The surface our binder covered belongs to a SEC-C motif-containing protein from Bacillaceae. It runs across helices, strands and loops, mixing aromatic and aliphatic side chains with charged ones. We began with a helical minibinder of 89 residues that met this surface with its second and third helices.

The target sequence: MKTIGRNDPCDCGSGKKYKKCCGNQTAVNIDDMILGELEILQAQAYDYIAVHNSEELENDYHRYFSEMAMMNKDQEIYEMAFLSWYGVTKKLEDGLSLIERFVEKQGKTVGRPQTLASLEKWKAPRLAAGIVTSAKGSELVIQDTVEGEIFNVKGANPEIVEGCFFIGILLQNGTTYLPFAQYFVYPGIAEICKDAMIEKMRKAGKDSVEEYLASDYLYLADHCFYLFTGKGEQKEAETEAVIEIEEKQSVGNPAYAEAVESMESFLKEQGEAPSSIEKAAKLLTQYFESESPKIRNPQIYSASIVEVIKADTDLKKDYLQKDLAEAFGVSANSISRRSKEMKKILLAAV

The starting binder: SSREEVIEIVEELIEILAKHAKAEEEEGEEGYDEKIEKYVEEMIKVVLRLIKKLIESDDDFEDDLEELMHLYQNLLLRRWQVRQRKLRQ

Backbone model:
């Protein structure tokens, strides 16, 4: 049996002296050592990306900078966000991103198999935006609010709290993730940020958060910052007013308008909050824009959207299908069939 | 009392900022990165508490919230920089 000295290379494959690696584990578990190695590698990946220089990168850097409302007020924050996003999303002439090139190069020097296995998955980094549902020390749980995917994150700032909206790039760390470079956290406005993202995704025709962030990462982060200051509430209110006017003017099918108005009148009579009524109207309009159905009876759609939003816990009253059927003069079976279709379409559209 | 709570948080932030500024003069000394990381994390905690209080207020704090978000994002960046120096040593 061969014994290892404190100053010998460690048997784990890290390349460190035993005393600085496995011989020092009485206070630190192996997962923490692997996370530290990956944190060094992500900084090296960022450095690799940051020294890249091309005319296209420089042109894009300045173009996006000029289009920011908030992030262009802090060039260092913008630069880190731009470079990290550009380096993981932009495919170069060889068909690889800068992060992919880094992994191919740096993987040859990684000694620990567990660290190498995670590093190899960085060729497919995860772009994520969602709500922090748990925060304990440097560990976050982030839930994608569109597809419901759960991201377990380590190595985040230990003072982040539950309820924030998160936007970031996540790199593999075993069965968990670590954040890549700069990420964004918006306390107190998570629902506002979520709703804004869903609407922007709908307008862009994107089905998943990751697909949307591949092109719009910087714009979403900038917009959430704008919303955070309260200035975005004024702009969103103005935009929503314009959209409502255009939708009323551009809705060519009076049956769609009748369905929306009938649903709004019902919920108003029931004493529901104006914000809940507006959300229902937006969802029903979104369904009409997506499906363009031939409507013989608008009341079926009015009743069905109320059934759909019941799963949302914002309503004051619990509406039974039987009661909706009576209120709107339609059958409960029609409500059940249509609401199931609406749920499928609206969930797929987000 | 809500105003008094905000004032107390601001005073705490000012105290930590002063300690952090003094610690920055010690760059190069042993334990520097650990000390800076600690103060940056404390500042982040206090800034988040202040943000929460201002968001919960009925008053208009839009400009203060803008400044606090810039500070918060810069503190996250600063923590990242310090952590990287620590790990690379």
């Amino acid at each position: 049996m061969k014994t290892i000295g404190r100053n010998d290379p460690c048997d784990c494959g890290s390349g460190k002296k035993y005393k600085k690696c496995c011989g020092n584990q009485t206070a630190v578990n192996i997962d923490d050592m692997i996370l530290g190695e990956l944190e060094i590698l992500q900084a090296q990946a960022y450095d690799y990306i940051a020294v890249h220089n091309s005319e296209e990168l420089e042109n894009d850097y300045h173009r996006y900078f000029s289009e920011m409302a908030m992030m262009n007020k802090d060039q260092e924050i913008y630069e880190m966000a731009f470079l990290s996003w550009y380096g993981v999303t932009k495919k170069l002439e060889d068909g690889l991103s800068l992060i992919e090139r880094f992994v191919e190069k740096q993987g040859k020097t990684v000694g620990r198999p567990q660290t190498l296995a995670s590093l190899e998955k960085w060729k497919a980094p995860r772009l994520a935006a969602g709500i922090v549902t748990s925060a304990k020390g440097s560990e976050l749980v982030i839930q994608d609010t569109v597809e419901g995917e759960i991201f377990n994150v380590k190595g985040a700032n230990p003072e982040i709290v539950e309820g924030c909206f998160f936007i970031g790039i996540l790199l593999q760390n075993g069965t968990t993730y670590l954040p890549f470079a700069q990420y964004f956290v918006y306390p107190g406005i998570a629902e506002i940020c979520k709703d804004a993202m869903i609407e922007k995704m709908r307008k862009a025709g994107k089905d998943s958060v990751e697909e949307y962030l591949a092109s719009d990462y910087l714009y979403l982060a900038d917009h959430c910052f704008y919303l955070f200051t309260g200035k975005g509430e004024q702009k969103e209110a103005e935009t929503e007013a314009v959209i409502e006017i255009e939708e009323k003017q551009s809705v060519g099918n009076p049956a769609y308008a009748e369905a929306v108005e009938s649903m709004e009148s019902f919920l108003k009579e029931q004493g529901e909050a104006p914000s809940s009524i507006e959300k229902a109207a937006k969802l029903l309009t979104q369904y009409f824009e997506s499906e363009s159905p031939k409507i013989r009876n608008p009341q079926i759609y009015s009743a069905s959207i109320v059934e759909v939003i019941k799963a949302d816990t914002d309503l004051k009253k619990d509406y039974l299908q039987k009661d909706l059927a009576e209120a709107f003069g339609v059958s409960a079976n029609s409500i059940s069939r249509r609401s199931k279709e609406m749920k499928k379409i609206l969930l797929a559209a987000v | 009392s809500s105003r008094e709570e905000v004032i107390e948080i601001v005073e705490e932030l000012i105290e930590i900022l002063a300690k952090h500024a003094k610690a920055e003069e010690e760059e190069g000394e042993e334990g520097y990165d650990e000390k800076i990381e600690k103060y940056v994390e404390e500042m982040i905690k206090v800034v988040l508490r202040l943000i929460k209080k201002l968001i919960e207020s009925d008053d208009d704090f839009e400009d203060d919230l803008e400044e606090l978000m810039h500070l918060y994002q810069n503190l996250l960046l600063r923590r990242w920089q310090v952590r990287q120096r620590k790990l690379r040593q």

Every structure and binding effect here was computed, and none has been tested by experiment.

The first step put tyrosine in place of Glu66, which lay on the binder's third helix against target Met70 and Thr229 and formed salt bridges with Lys73 and Lys231. Predicted affinity came back flat, so we kept glutamate. The tyrosine lost both bridges but rested on target Met70, Lys73 and Thr229, so packing may have offset the lost charge pairing.

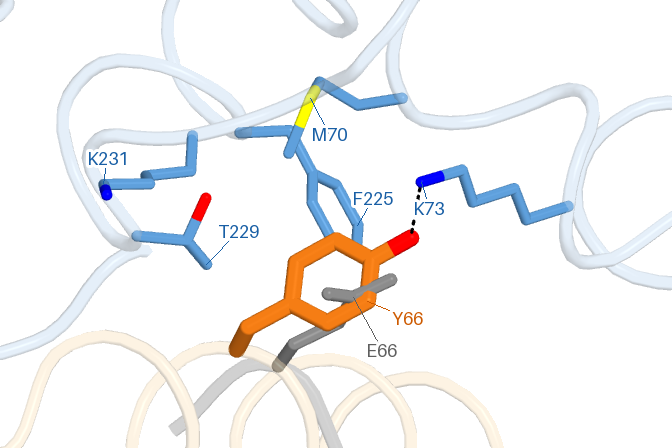
Tyrosine (orange) in place of Glu66 (gray), with target Met70, Lys73, Thr229 and Lys231 (blue). These views use one predicted model apiece and draw its polar contacts as dashes; the discussion ignores those that don't recur across predictions.

Next, along the same helix, came arginine in place of His70, which touched target Lys73 and Phe225, and alanine in place of Leu77, which touched target Glu76, Ile77 and Met80. This variant looked like a better binder in the model and became the working design. Arginine added a salt bridge to target Asp74 and a hydrogen bond to the Met70 backbone, while alanine retained only Met80. Arginine's reach and charge plausibly helped, though neither replacement was tried alone.

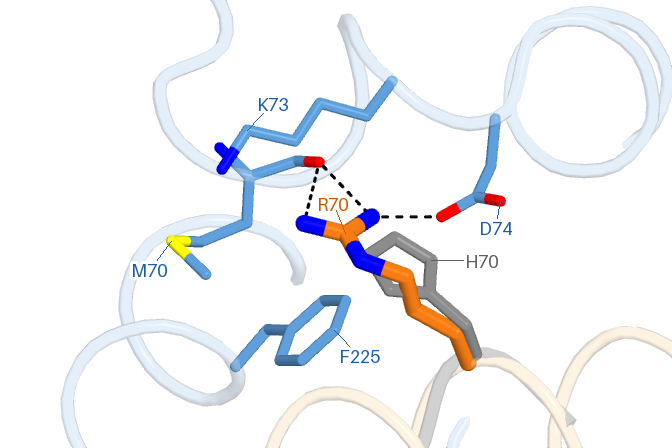
Arginine in place of His70, with the old binder overlaid on the new pose, near target Met70, Lys73, Asp74 and Phe225.

We then had methionine in place of Gln84, which sat against target Ala43 and hydrogen-bonded to its backbone. With this replacement, predicted affinity rose, and it was carried forward. Methionine lay against target Glu39 and Ala43, suggesting that nonpolar packing was worth more here than the hydrogen bond.

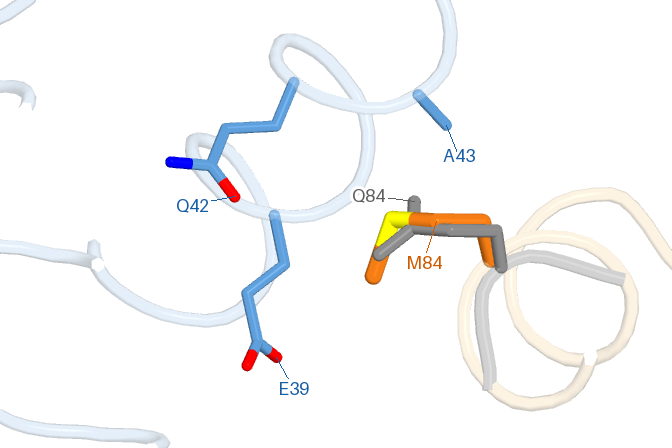
Methionine in place of Gln84, beside target Glu39, Gln42 and Ala43.

The following step combined lysine in place of the salt-bridging Glu66, phenylalanine in place of the new Met84, and asparagine in place of Gln73, which hydrogen-bonded to target Tyr78 and Tyr186. These left a far weaker predicted binder and were dropped. Lysine only grazed target Phe225, the shorter asparagine bonded to the Val185 backbone instead of the tyrosines, and phenylalanine met Ala43 and Tyr46. A positive charge near two target lysines was one likely cost.

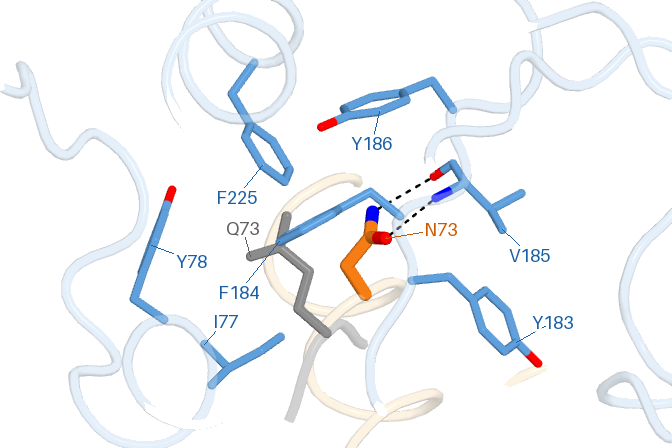
Asparagine in place of Gln73, among target Tyr78, Phe184, Val185, Tyr186 and Phe225.

What if we introduced tyrosine in place of Ile51, on the second helix against target Phe228, and isoleucine in place of Leu76, beside target Asn157? We saw far looser modelled binding, and the working design stood. Tyrosine hydrogen-bonded to the target's Pro187 backbone, isoleucine met Tyr183 and Val185, and the binder shifted. Perhaps the larger ring or the altered branching fitted poorly in the original position.

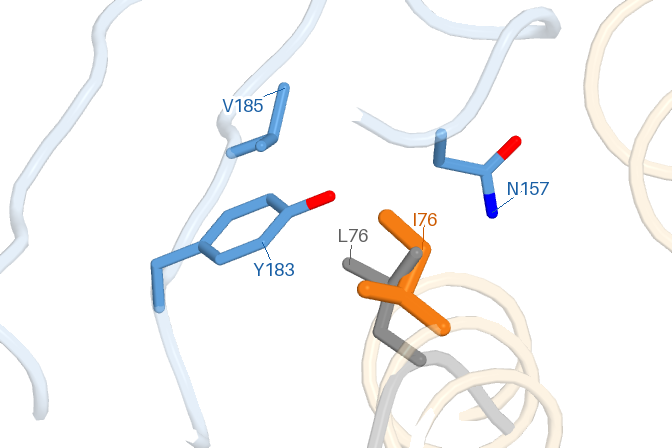
Isoleucine in place of Leu76, with target Asn157, Tyr183 and Val185.

Another step put histidine in place of Ile44, leucine in place of Gln73 and tyrosine in place of Asn74. On the target, the isoleucine had touched Asn157 and Glu159, the glutamine both tyrosines, and the asparagine Ile77. The affinity prediction pointed down, and we kept none. Histidine gained a hydrogen bond to target Asn157, but leucine could not bond to the tyrosines, and binder Tyr74 found no lasting partner. Those losses may have outweighed the gain.

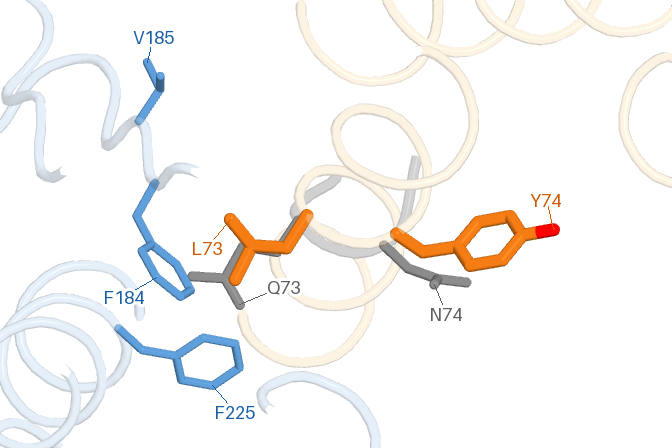
Leucine and tyrosine in place of Gln73 and Asn74, with the old binder overlaid, near target Phe184, Val185 and Phe225.

Then came valine in place of Ile44, lysine in place of Glu67, which had no stable contact, and glutamine in place of Arg70, the partner of target Asp74. This variant looked like a much worse binder in the model and was set aside. Valine kept target Glu159 but lost Asn157, and lysine found no partner. Glutamine bonded to target Asn72 but gave up arginine's salt bridge and backbone bonds, probably part of the penalty.

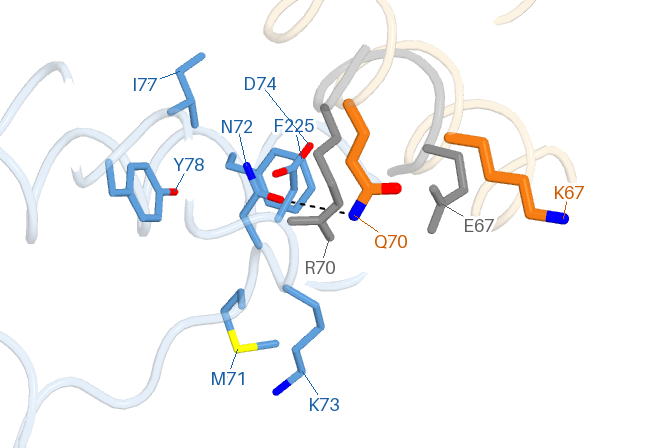
Glutamine in place of Arg70 and lysine in place of Glu67, near target Asn72, Lys73, Asp74 and Phe225.

The next replacement was glycine in place of Trp80, whose ring lay among target Gln42, Tyr46, Met80, Phe180 and Ala181. With glycine, computed affinity fell sharply, so tryptophan stayed. Glycine held no steady contact, and the binder moved. Removing the ring presumably left that patch unfilled, and glycine may also have loosened the helix.

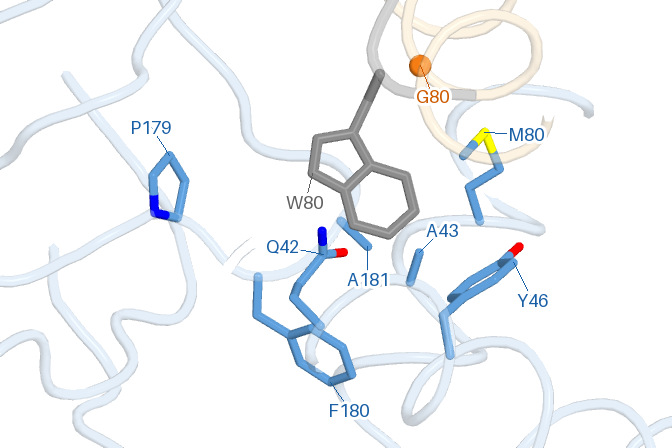
Glycine in place of Trp80, among target Gln42, Tyr46, Met80, Phe180 and Ala181.

We moved on to threonine in place of Glu62, valine in place of Leu65 and glutamate in place of Arg79. On the target, the first of these had touched Thr229 and Lys231, the second Phe228, and the third Asn157. The replacements left a stronger predicted binder, our new working design. All those contacts survived, binder Glu79 added a hydrogen bond to Asn157, and binder Trp80 gained one to the target's Pro179 backbone. These bonds may have helped, but the credit could not be divided.

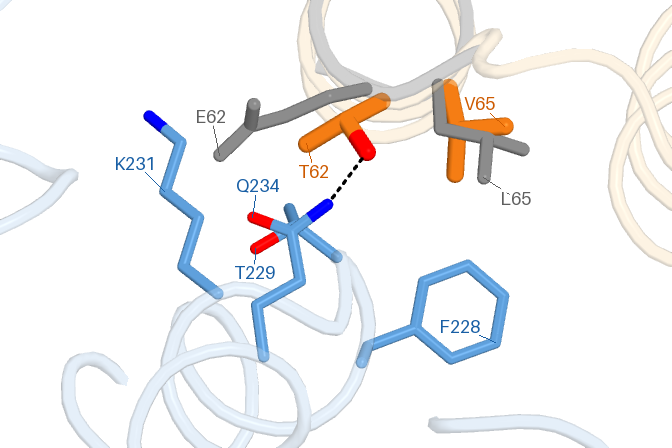
Threonine and valine in place of Glu62 and Leu65, with the old binder overlaid, near target Phe228, Thr229 and Lys231.

When we introduced asparagine in place of Lys45, against target Glu159, and leucine in place of Asn74, against target Ile77, we saw steady predicted binding. Neither was adopted. Both positions kept their partners, which may explain the tie, although the new asparagine added a hydrogen bond to Glu159.

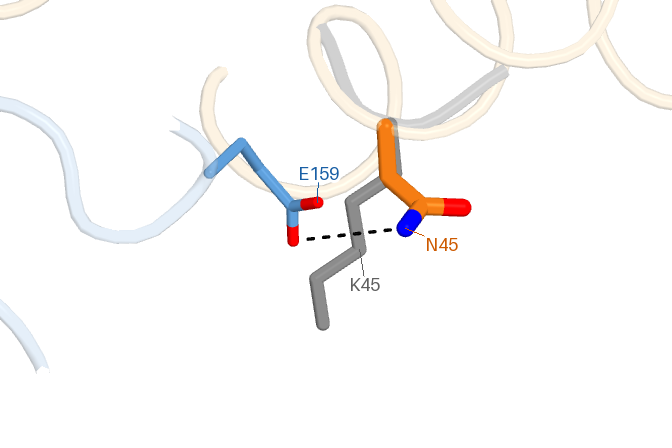
Asparagine in place of Lys45, beside target Glu159.

A further step put arginine in place of Glu67, phenylalanine in place of Arg70 and histidine in place of Leu76. The glutamate had sat near the like-charged target Asp74, Arg70 had paired with that aspartate, and the leucine had touched target Asn157, Tyr183 and Val185. Predicted affinity registered a drop, and the working design remained. The new arginine found no partner, while histidine bonded to Asn157 and left Val185. Phenylalanine packed broadly, reaching target Tyr78, but apparently could not make up for the lost polar bonds.

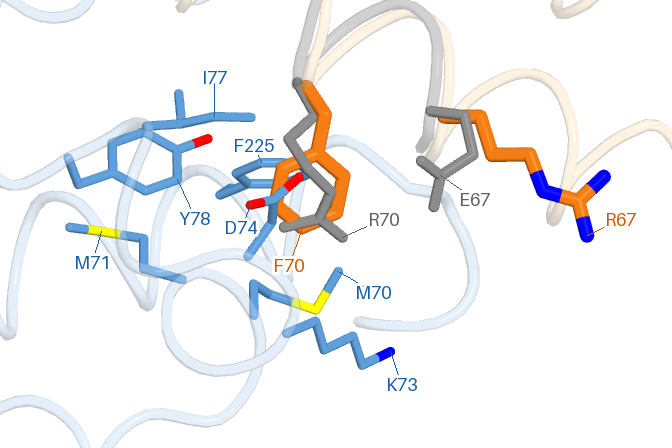
Phenylalanine in place of Arg70 and arginine in place of Glu67, near target Lys73, Asp74, Tyr78 and Phe225.

After that came asparagine in place of Asp58, a loop residue without a regular partner, glutamine in place of the lysine-paired Glu66, and histidine in place of the well-packed Trp80. The modelled variant looked like a far worse binder and was discarded. The binder shifted, and although its Asn58 made a backbone hydrogen bond with target Glu233, glutamine and histidine merely brushed the surface. Lost salt bridges and a smaller ring could both have contributed.

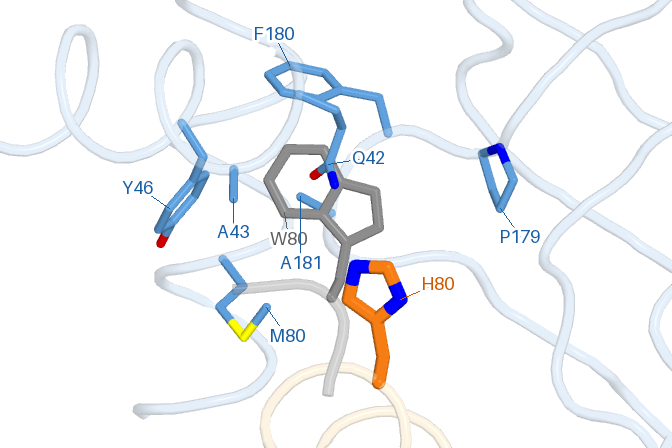
Histidine in place of Trp80, among target Gln42, Tyr46, Met80 and Ala181.

Leucine in place of Asn74, the neighbour of target Ile77, then returned on its own. With it, expected affinity stayed where it was, and asparagine remained. Leucine also rested on Ile77, suggesting that either side chain could supply this contact.

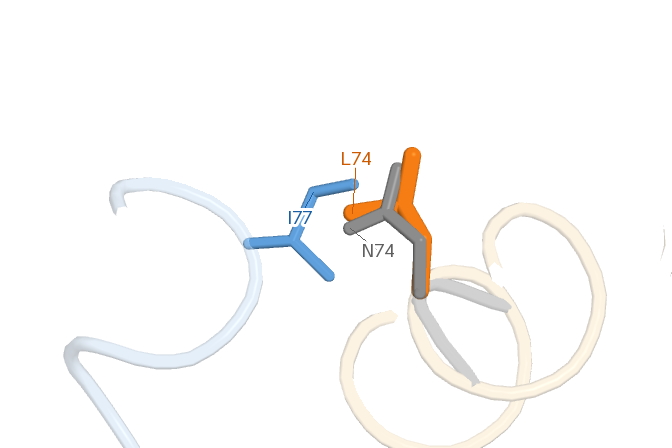
Leucine in place of Asn74, beside target Ile77.

The next step put tyrosine in place of Asp60, an unengaged loop residue, and asparagines in place of Glu66, paired with the target lysines, and Glu67, near target Asp74. These left a weaker predicted binder and were not kept. Tyrosine reached target Gly230 and Lys231, binder Asn66 touched target Tyr226, and binder Asn67 had no steady partner. The binder also shifted, losing some packing against target Phe228, which may have compounded the loss of the salt bridges.

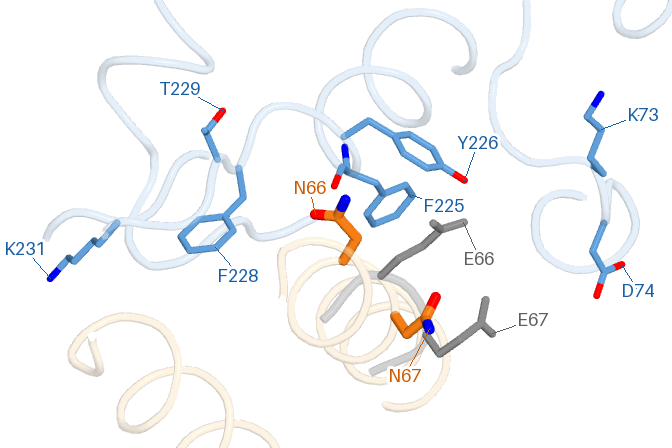
Asparagines in place of Glu66 and Glu67, near target Lys73, Asp74, Tyr226 and Lys231.

The best design therefore carried Thr62, Val65, Arg70, Ala77, Glu79 and Met84, and was predicted to bind far better than the start.

Its sequence: SSREEVIEIVEELIEILAKHAKAEEEEGEEGYDEKIEKYVEEMIKVVLRLIKKLIESDDDFTDDVEELMRLYQNLLAREWQVRMRKLRQ

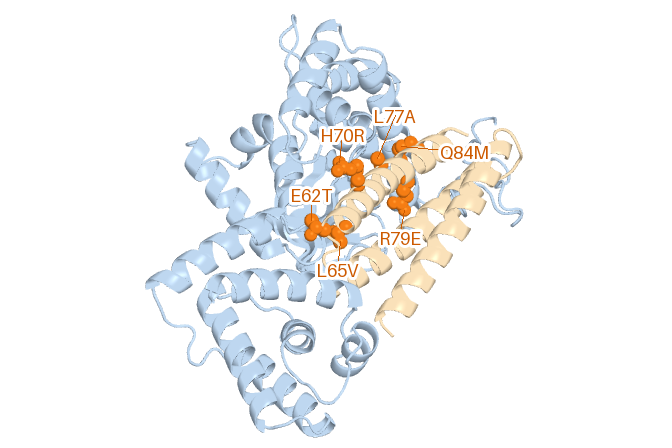
The final complex, with the target pale blue, the binder pale orange and the changed side chains as orange spheres.

So what did this target want? The predictions favored an interface carried by the binder's third helix, with a large aromatic, Trp80, against target Tyr46 and Met80, and a flexible nonpolar Met84 over target Ala43. Single replacements supported both. Combined replacements pointed, less certainly, to a long cationic Arg70 facing target Asp74, a hydrogen-bonding Gln73 by target Tyr78, and Glu79 by target Asn157, with smaller side chains accommodated at binder positions 62, 65 and 77.

Binder position 66 accepted glutamate or tyrosine, and position 74 asparagine or leucine, though variants with lysine, glutamine or asparagine at 66 all fared worse. The predictions favored keeping aliphatic side chains against target Phe228, and argued against shrinking Trp80 or giving up the polar bonds of Arg70 and Gln73.